# A helical minibinder on a proline-rich acetyltransferase surface

Proline marks this site. Its nonpolar ring recurs in the loops and strands of the target, a GNAT family N-acetyltransferase from Sphingomonadales, alongside valines, a leucine and a few polar residues. The binder is a helical protein of 64 residues.

Target sequence: MIPVVTTARLRLRPHTPDDIDAATAMWADRTVTRFTGGRAFTREESWARLLRYTGTWDWFGYGFWAVEEIESGSYVGQLGLGEFARDTVPPLPLVPEVGWSFVAAAHGRGFASEGVRAALAWADANVAADRTMCLIDPANTASIRVAQRCGFAAVDPVVYKTTPSLRFERMRGASAASAG

Starting binder: MSELEEFFLDWYRDLVGSEELAREFARALDNGDAVPERPMRLLSPAFRIWARAAFNQIKREKAQ

The predicted pose of the binder on its target:
């Protein structure tokens, strides 16, 4: 059973088939996909991507949540922990990868940090991994700040396919607030 | 030469269009020197962050 995680403003919940239209609209927006290939996704591509993200829960006991704004009830994005089997140089360690994508209207409201922090708190209690990681395009300064606020620290970088990528790791229980 | 080093040198050469500046990186890696700042200055701030980290990773790998 996929858990529900609640924050002050967000509900991280299982995806349902009813989410596909909102998720498709999000990935059709090039401001959202700027750092995940830089082009709008078709409905078919977005359908396949969403199903891939939700399938991780069955195999690993973690995966991606739909993110809902509590006040409006609106779908505002997705985030979670995944296993993507990425072809990188050098190869990635076997460490769950954290990711997040938000609709453009949700940007600049602190939602990514709020949601990712809650997902990590859940993972600290429920996932048998001593650390997590994320891969972030060096030009994606907003996501770099989210990672840093959530307790991720820079580690050795990688190349994903032909694209330079920064890599960050977070140890279980780590918090940016504790660094003082 | 590791895959990361090969990518790094090819990536820089293709991005900047300068074999001379790419060779500055190669020479520094061969000598175990600090990252050369002259070729770094041609990179965007974002690429500079990645390149410095990648250079230092390659340097550590070569020292093993």

All structures and changes in binding described here come from computation, not experiment.

In the starting model, binder helix 1 lies against target Val89, Pro90, Val159, Thr162 and Pro164. Helix 4 runs from target Pro138 to Asp156. Along it, binder Trp50 sits among Pro138, Pro157, Val159, Pro164, Ser165 and Leu166 and hydrogen-bonds to the backbone of Val158 and Ser165. Each variant is built on, and compared with, the best design so far, called the incumbent.

## The ends of the helix 4 contact

Q57A shortens a binder glutamine that rests against target Asp156. Modelled in complex, the variant appears to be a stronger binder, and it becomes the incumbent. Alanine keeps the contact. It favors helices and has no flexible side chain to immobilize, so it may fill the position at lower cost.

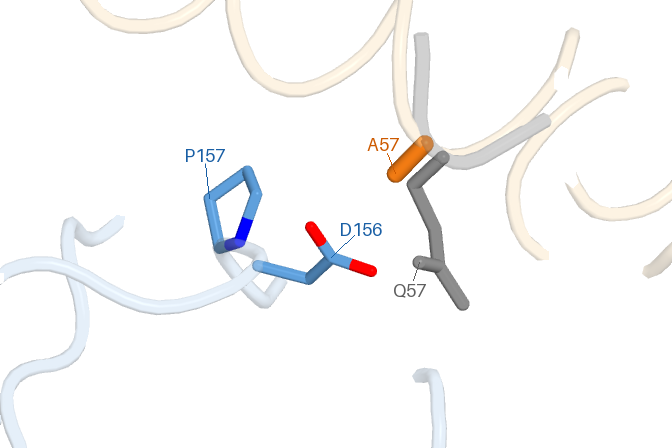
Q57A beside target Asp156 and Pro157, with the old side chain gray, the new one orange and target residues blue. Only one of the repeated predictions is pictured each time, with dashes for its possible hydrogen bonds; the text goes by what most predictions agree on, which may be fewer bonds.

A46S adds a hydroxyl to the binder alanine lying against target Pro138 and Ala139. The substitution is predicted to hinder binding greatly and is dropped. Serine touches the same residues, so the contacts alone do not explain the loss. A polar group may suit this nonpolar loop poorly, and serine is also a weaker helix former.

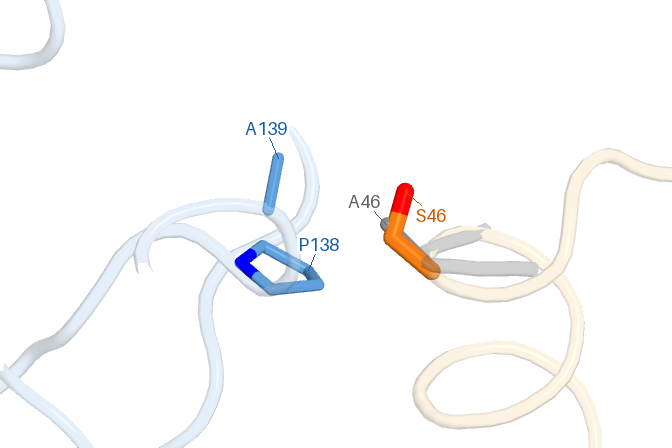
A46S beside target Pro138 and Ala139.

## Helix 1 and the target's Val89 and Pro90

E3A+L4W+A46S alters binder Glu3, which touches target Val89, and Leu4, which touches Pro90, together with Ala46 at Pro138 and Ala139. With these substitutions the complex is expected to be much less stable, so the incumbent stays. Ala3 makes no lasting contact, while Trp4 reaches Val89, Pro90, Val158 and Val159. Ser46 keeps its neighbors, but binder Ile49 leaves target Leu166. A46S could account for the loss, given its effect alone.

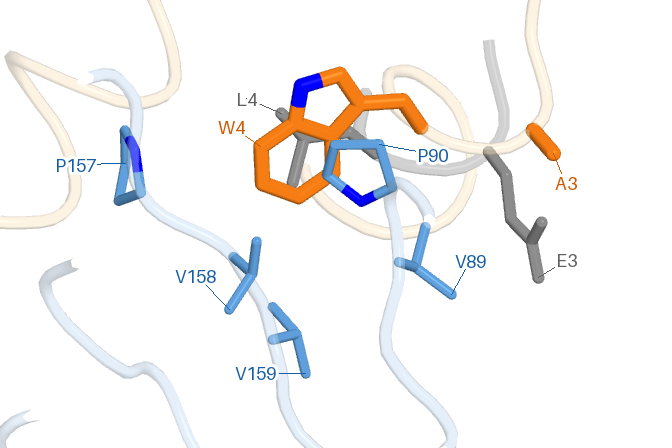
L4W and E3A with target Val89, Pro90 and Pro157 to Val159.

L4W by itself enlarges the leucine at target Pro90. The computed verdict is an impaired binder, and the leucine is retained. Tryptophan spreads over Val89, Pro90, Pro157, Val158 and Val159, while binder Phe7 loses target Thr162. Trp4 and Phe7 lie one helical turn apart and both reach Val159, so their rings may compete for room.

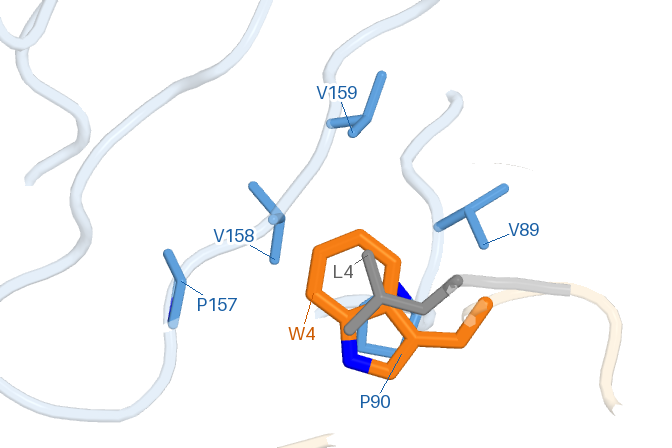
L4W with target Val89, Pro90 and Pro157 to Val159.

## The surface around target Pro157

A53N replaces the binder alanine that sits on target Pro157. The predicted effect is unfavorable, and the variant is set aside. Asparagine still touches the proline, but that ring offers its amide no hydrogen-bonding partner. This mismatch and a lower helix propensity are plausible causes.

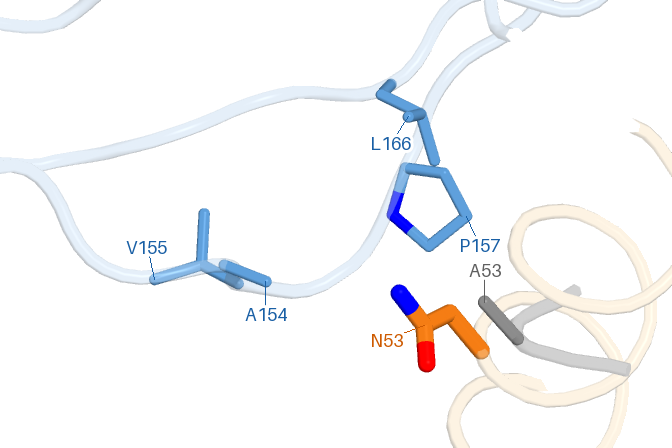
A53N with target Ala154, Val155, Pro157 and Leu166.

E3W+A53G+A54R changes binder Glu3 at target Val89, Ala53 at Pro157, and Ala54, which only grazes Pro157. In the model this is a far weaker binder, and it goes no further. No reliable placement on the target emerges. Glycine may loosen helix 4, or the larger side chains may crowd the interface, but their effects cannot be separated.

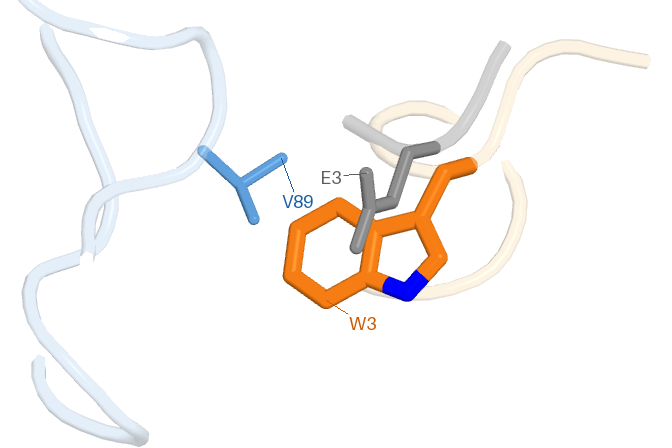
E3W near target Val89, with the variant laid onto the earlier design's pose.

## Aromatic side chains and their neighbors

E3A+F7A+L42K trims binder Glu3 at target Val89 and Phe7, currently against Val159 and Thr162. It also replaces Leu42 in helix 3, which has no lasting target contact. The combination is predicted to help binding, and all three substitutions enter the incumbent.

Ala3 just brushes Val89, Ala7 keeps only Val159, and Lys42 stays clear of the target. In helix 4, Phe47 now meets target Pro138 and Pro164, while Ala46 loses Ala139 and Ile49 loses Leu166. The binder may settle differently with less bulk on helix 1, although no single substitution can be credited.

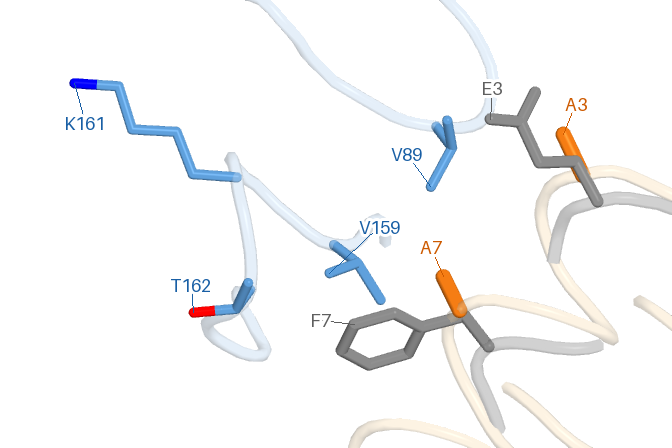
F7A and E3A with target Val89, Val159, Lys161 and Thr162.

A7V+W50Y+R60N changes binder Ala7 at target Val159, Trp50 in its cluster of prolines, and Arg60, which forms a salt bridge with Asp156. The resulting complex is expected to be far less stable, and the incumbent stands. The model finds no dependable binding position. Tyrosine is unlikely to reproduce the indole's fit and hydrogen bonding, and asparagine lacks the charge for a salt bridge. Either could matter, as could the bulkier valine.

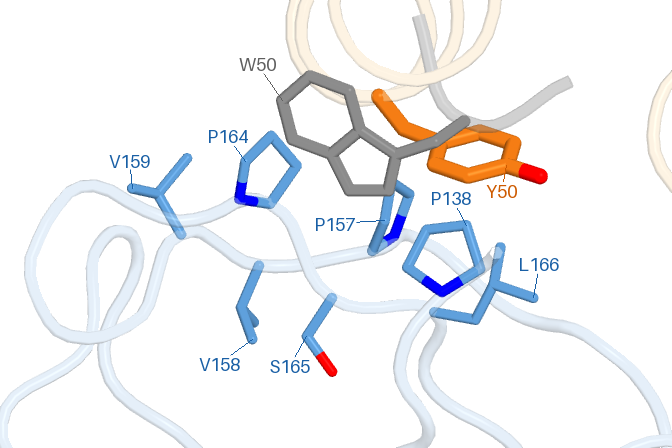
W50Y with target Pro138, Pro157 to Val159 and Pro164 to Leu166.

## The target's Pro138 loop

A46S is now applied to an incumbent whose Ala46 touches only target Pro138. The prediction is an impaired binder, so alanine stays. Serine contacts Pro138 and Ala139 and hydrogen-bonds to the Pro138 backbone, but binder Phe47 loses target Pro164. The new bond apparently does not repay the cost of shielding a hydroxyl from water or weakening the helix.

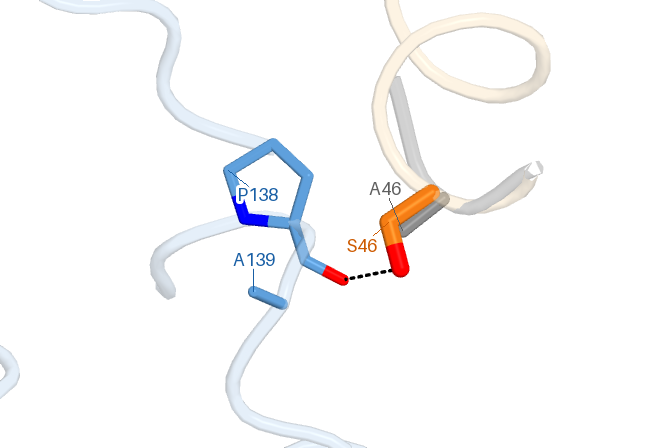
A46S with target Pro138 and Ala139.

F47I replaces the binder ring that spans target Pro138 and Pro164. The computed call is unfavorable, and phenylalanine is kept. Isoleucine reaches only Pro138. Binder Ala46 shifts from Pro138 to Ala139, and Ala7 picks up Val89. Isoleucine branches next to the backbone, which may be awkward in this stretch of helix.

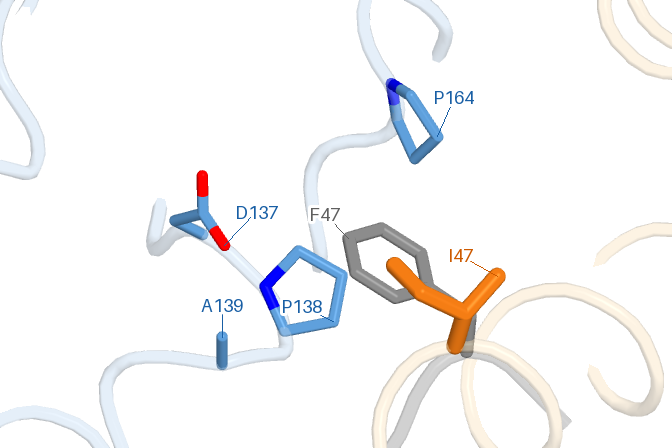
F47I with target Asp137, Pro138, Ala139 and Pro164.

L4A+F47I+W50T shrinks binder Leu4, now on target Val89 and Pro90, along with Phe47 on Pro138 and Pro164 and the central Trp50. The modelled variant binds far more weakly and is discarded. It has no trustworthy docked arrangement, probably because so much nonpolar surface is removed. Trp50 is a natural suspect, but it is not changed alone, and F47I already carries a predicted cost.

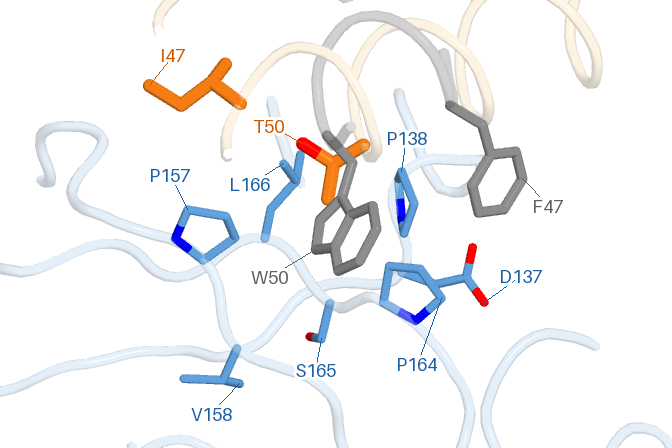
W50T and F47I with target Asp137, Pro138, Pro157, Val158 and Pro164 to Leu166.

## Along helix 1

L4W again replaces the leucine on target Val89 and Pro90, this time with alanines at binder positions 3 and 7. Here it is predicted to help binding, and it joins the incumbent. Trp4 covers Val89, Pro90, Pro157 and Val158, and Ala7 gains Val89. Removing Phe7 has probably made room for the indole, though E3A and L42K also distinguish this background. The same substitution can have opposite effects in different surroundings.

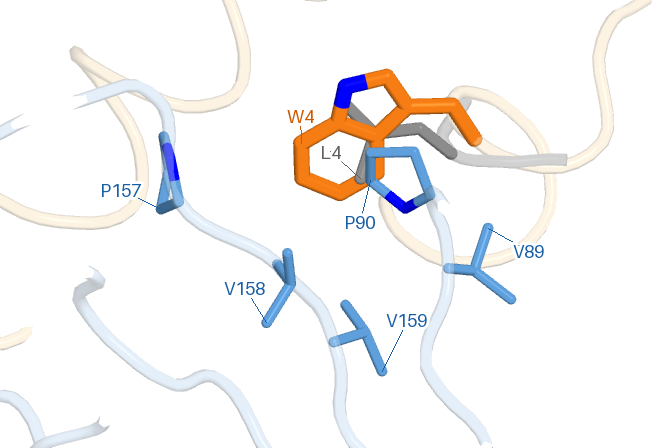
L4W with target Val89, Pro90 and Pro157 to Val159.

L15E puts a charge in place of a binder leucine that makes no sustained contact with the target. The complex is expected to be more stable, and this variant becomes the incumbent. Glutamate makes no such contact either, so the interface offers no direct explanation. An effect on the binder's own fold or overall charge is possible.

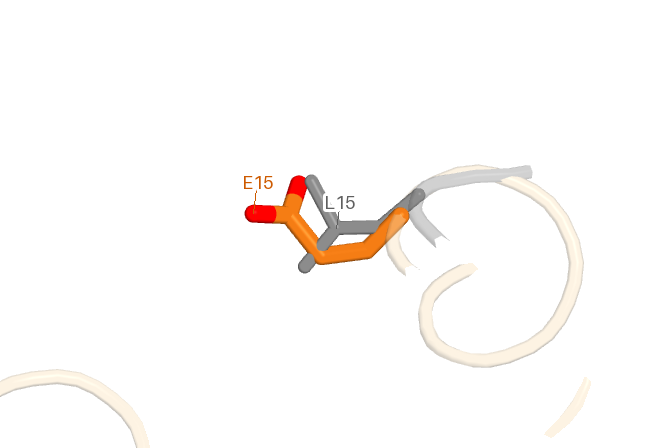
L15E, with no target residue close enough to be drawn.

## Between target Pro138 and Pro164

F47L exchanges the binder phenylalanine on target Pro138 and Pro164 for an aliphatic side chain. The predicted verdict is an equivalent binder, so the incumbent is unchanged. Leucine keeps only Pro164, and binder Ala7 loses target Val159. Spanning both prolines appears unnecessary in this background.

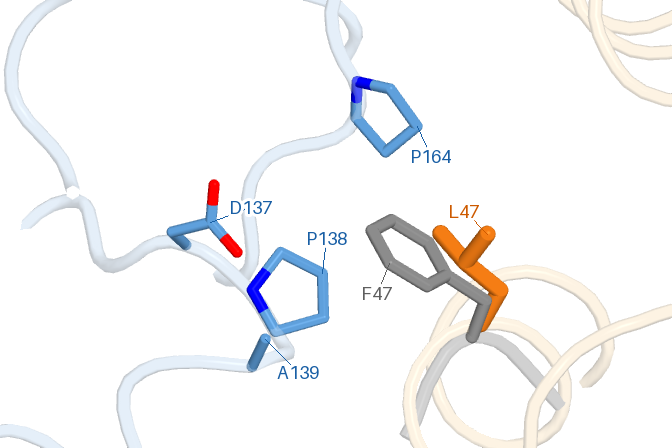
F47L with target Asp137, Pro138, Ala139 and Pro164.

F47H offers a smaller, more polar ring in place of the same phenylalanine on Pro138 and Pro164. The computed effect is about neutral, and Phe47 remains. Histidine only skims Pro164, while binder Ala46 gains target Ala139. Lost proline contact is therefore a weak explanation for the F47I result. Isoleucine's branching is a likelier one, although it was tested before L4W and L15E were adopted.

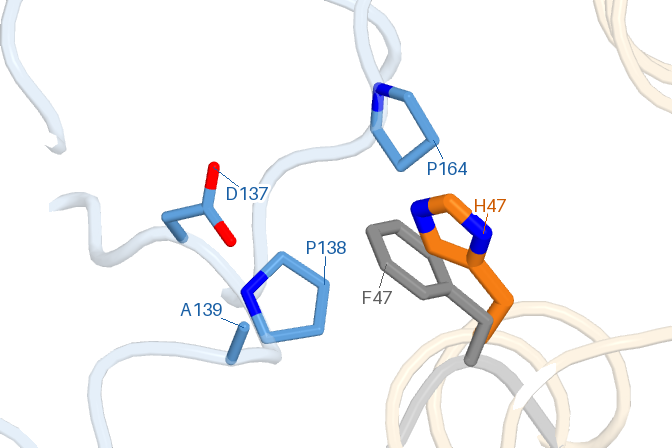
F47H with target Asp137, Pro138, Ala139 and Pro164.

## What the target asks of a binder

The best design carries E3A+L4W+F7A+L15E+L42K+Q57A. It is predicted to bind far better than the starting design, with a confidently modelled interface.

Final binder: MSAWEEAFLDWYRDEVGSEELAREFARALDNGDAVPERPMRKLSPAFRIWARAAFNAIKREKAQ

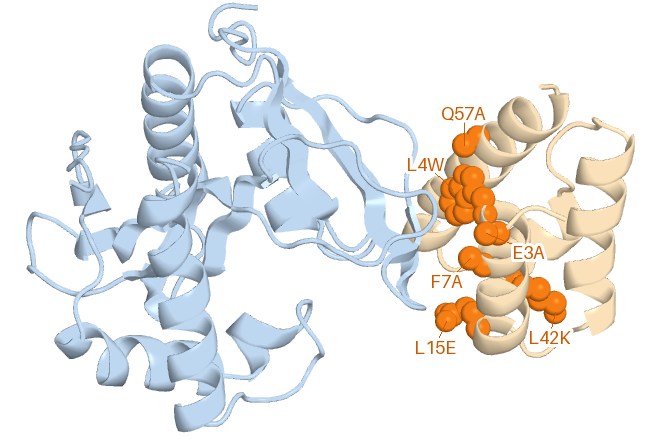
The whole final complex, with the target pale blue, the binder pale orange and side chains that differ from the start shown as orange spheres.

The predictions favor two tryptophans laid against the target's prolines and valines. Binder Trp50 fills the central site and hydrogen-bonds to the backbone of target Val158 and Ser165. Trp4 covers the patch from Val89 and Pro90 to Pro157 and Val158, and is favored with alanine at position 7 but not in the design containing Phe7. Binder Trp11 rests on Pro164, and Arg60 pairs with Asp156. Neither these two nor Trp50 is tested alone, so their importance is inferred.

Around them, the predictions favor alanine at binder positions 46, 53 and 57, facing target Pro138, Pro157 and Asp156. Position 47 accepts phenylalanine, leucine or histidine. Away from the interface, glutamate is preferred to leucine at position 15. The predictions advise against serine at 46, asparagine at 53, isoleucine at 47, large rings at both 4 and 7, and the combinations that replace Trp50.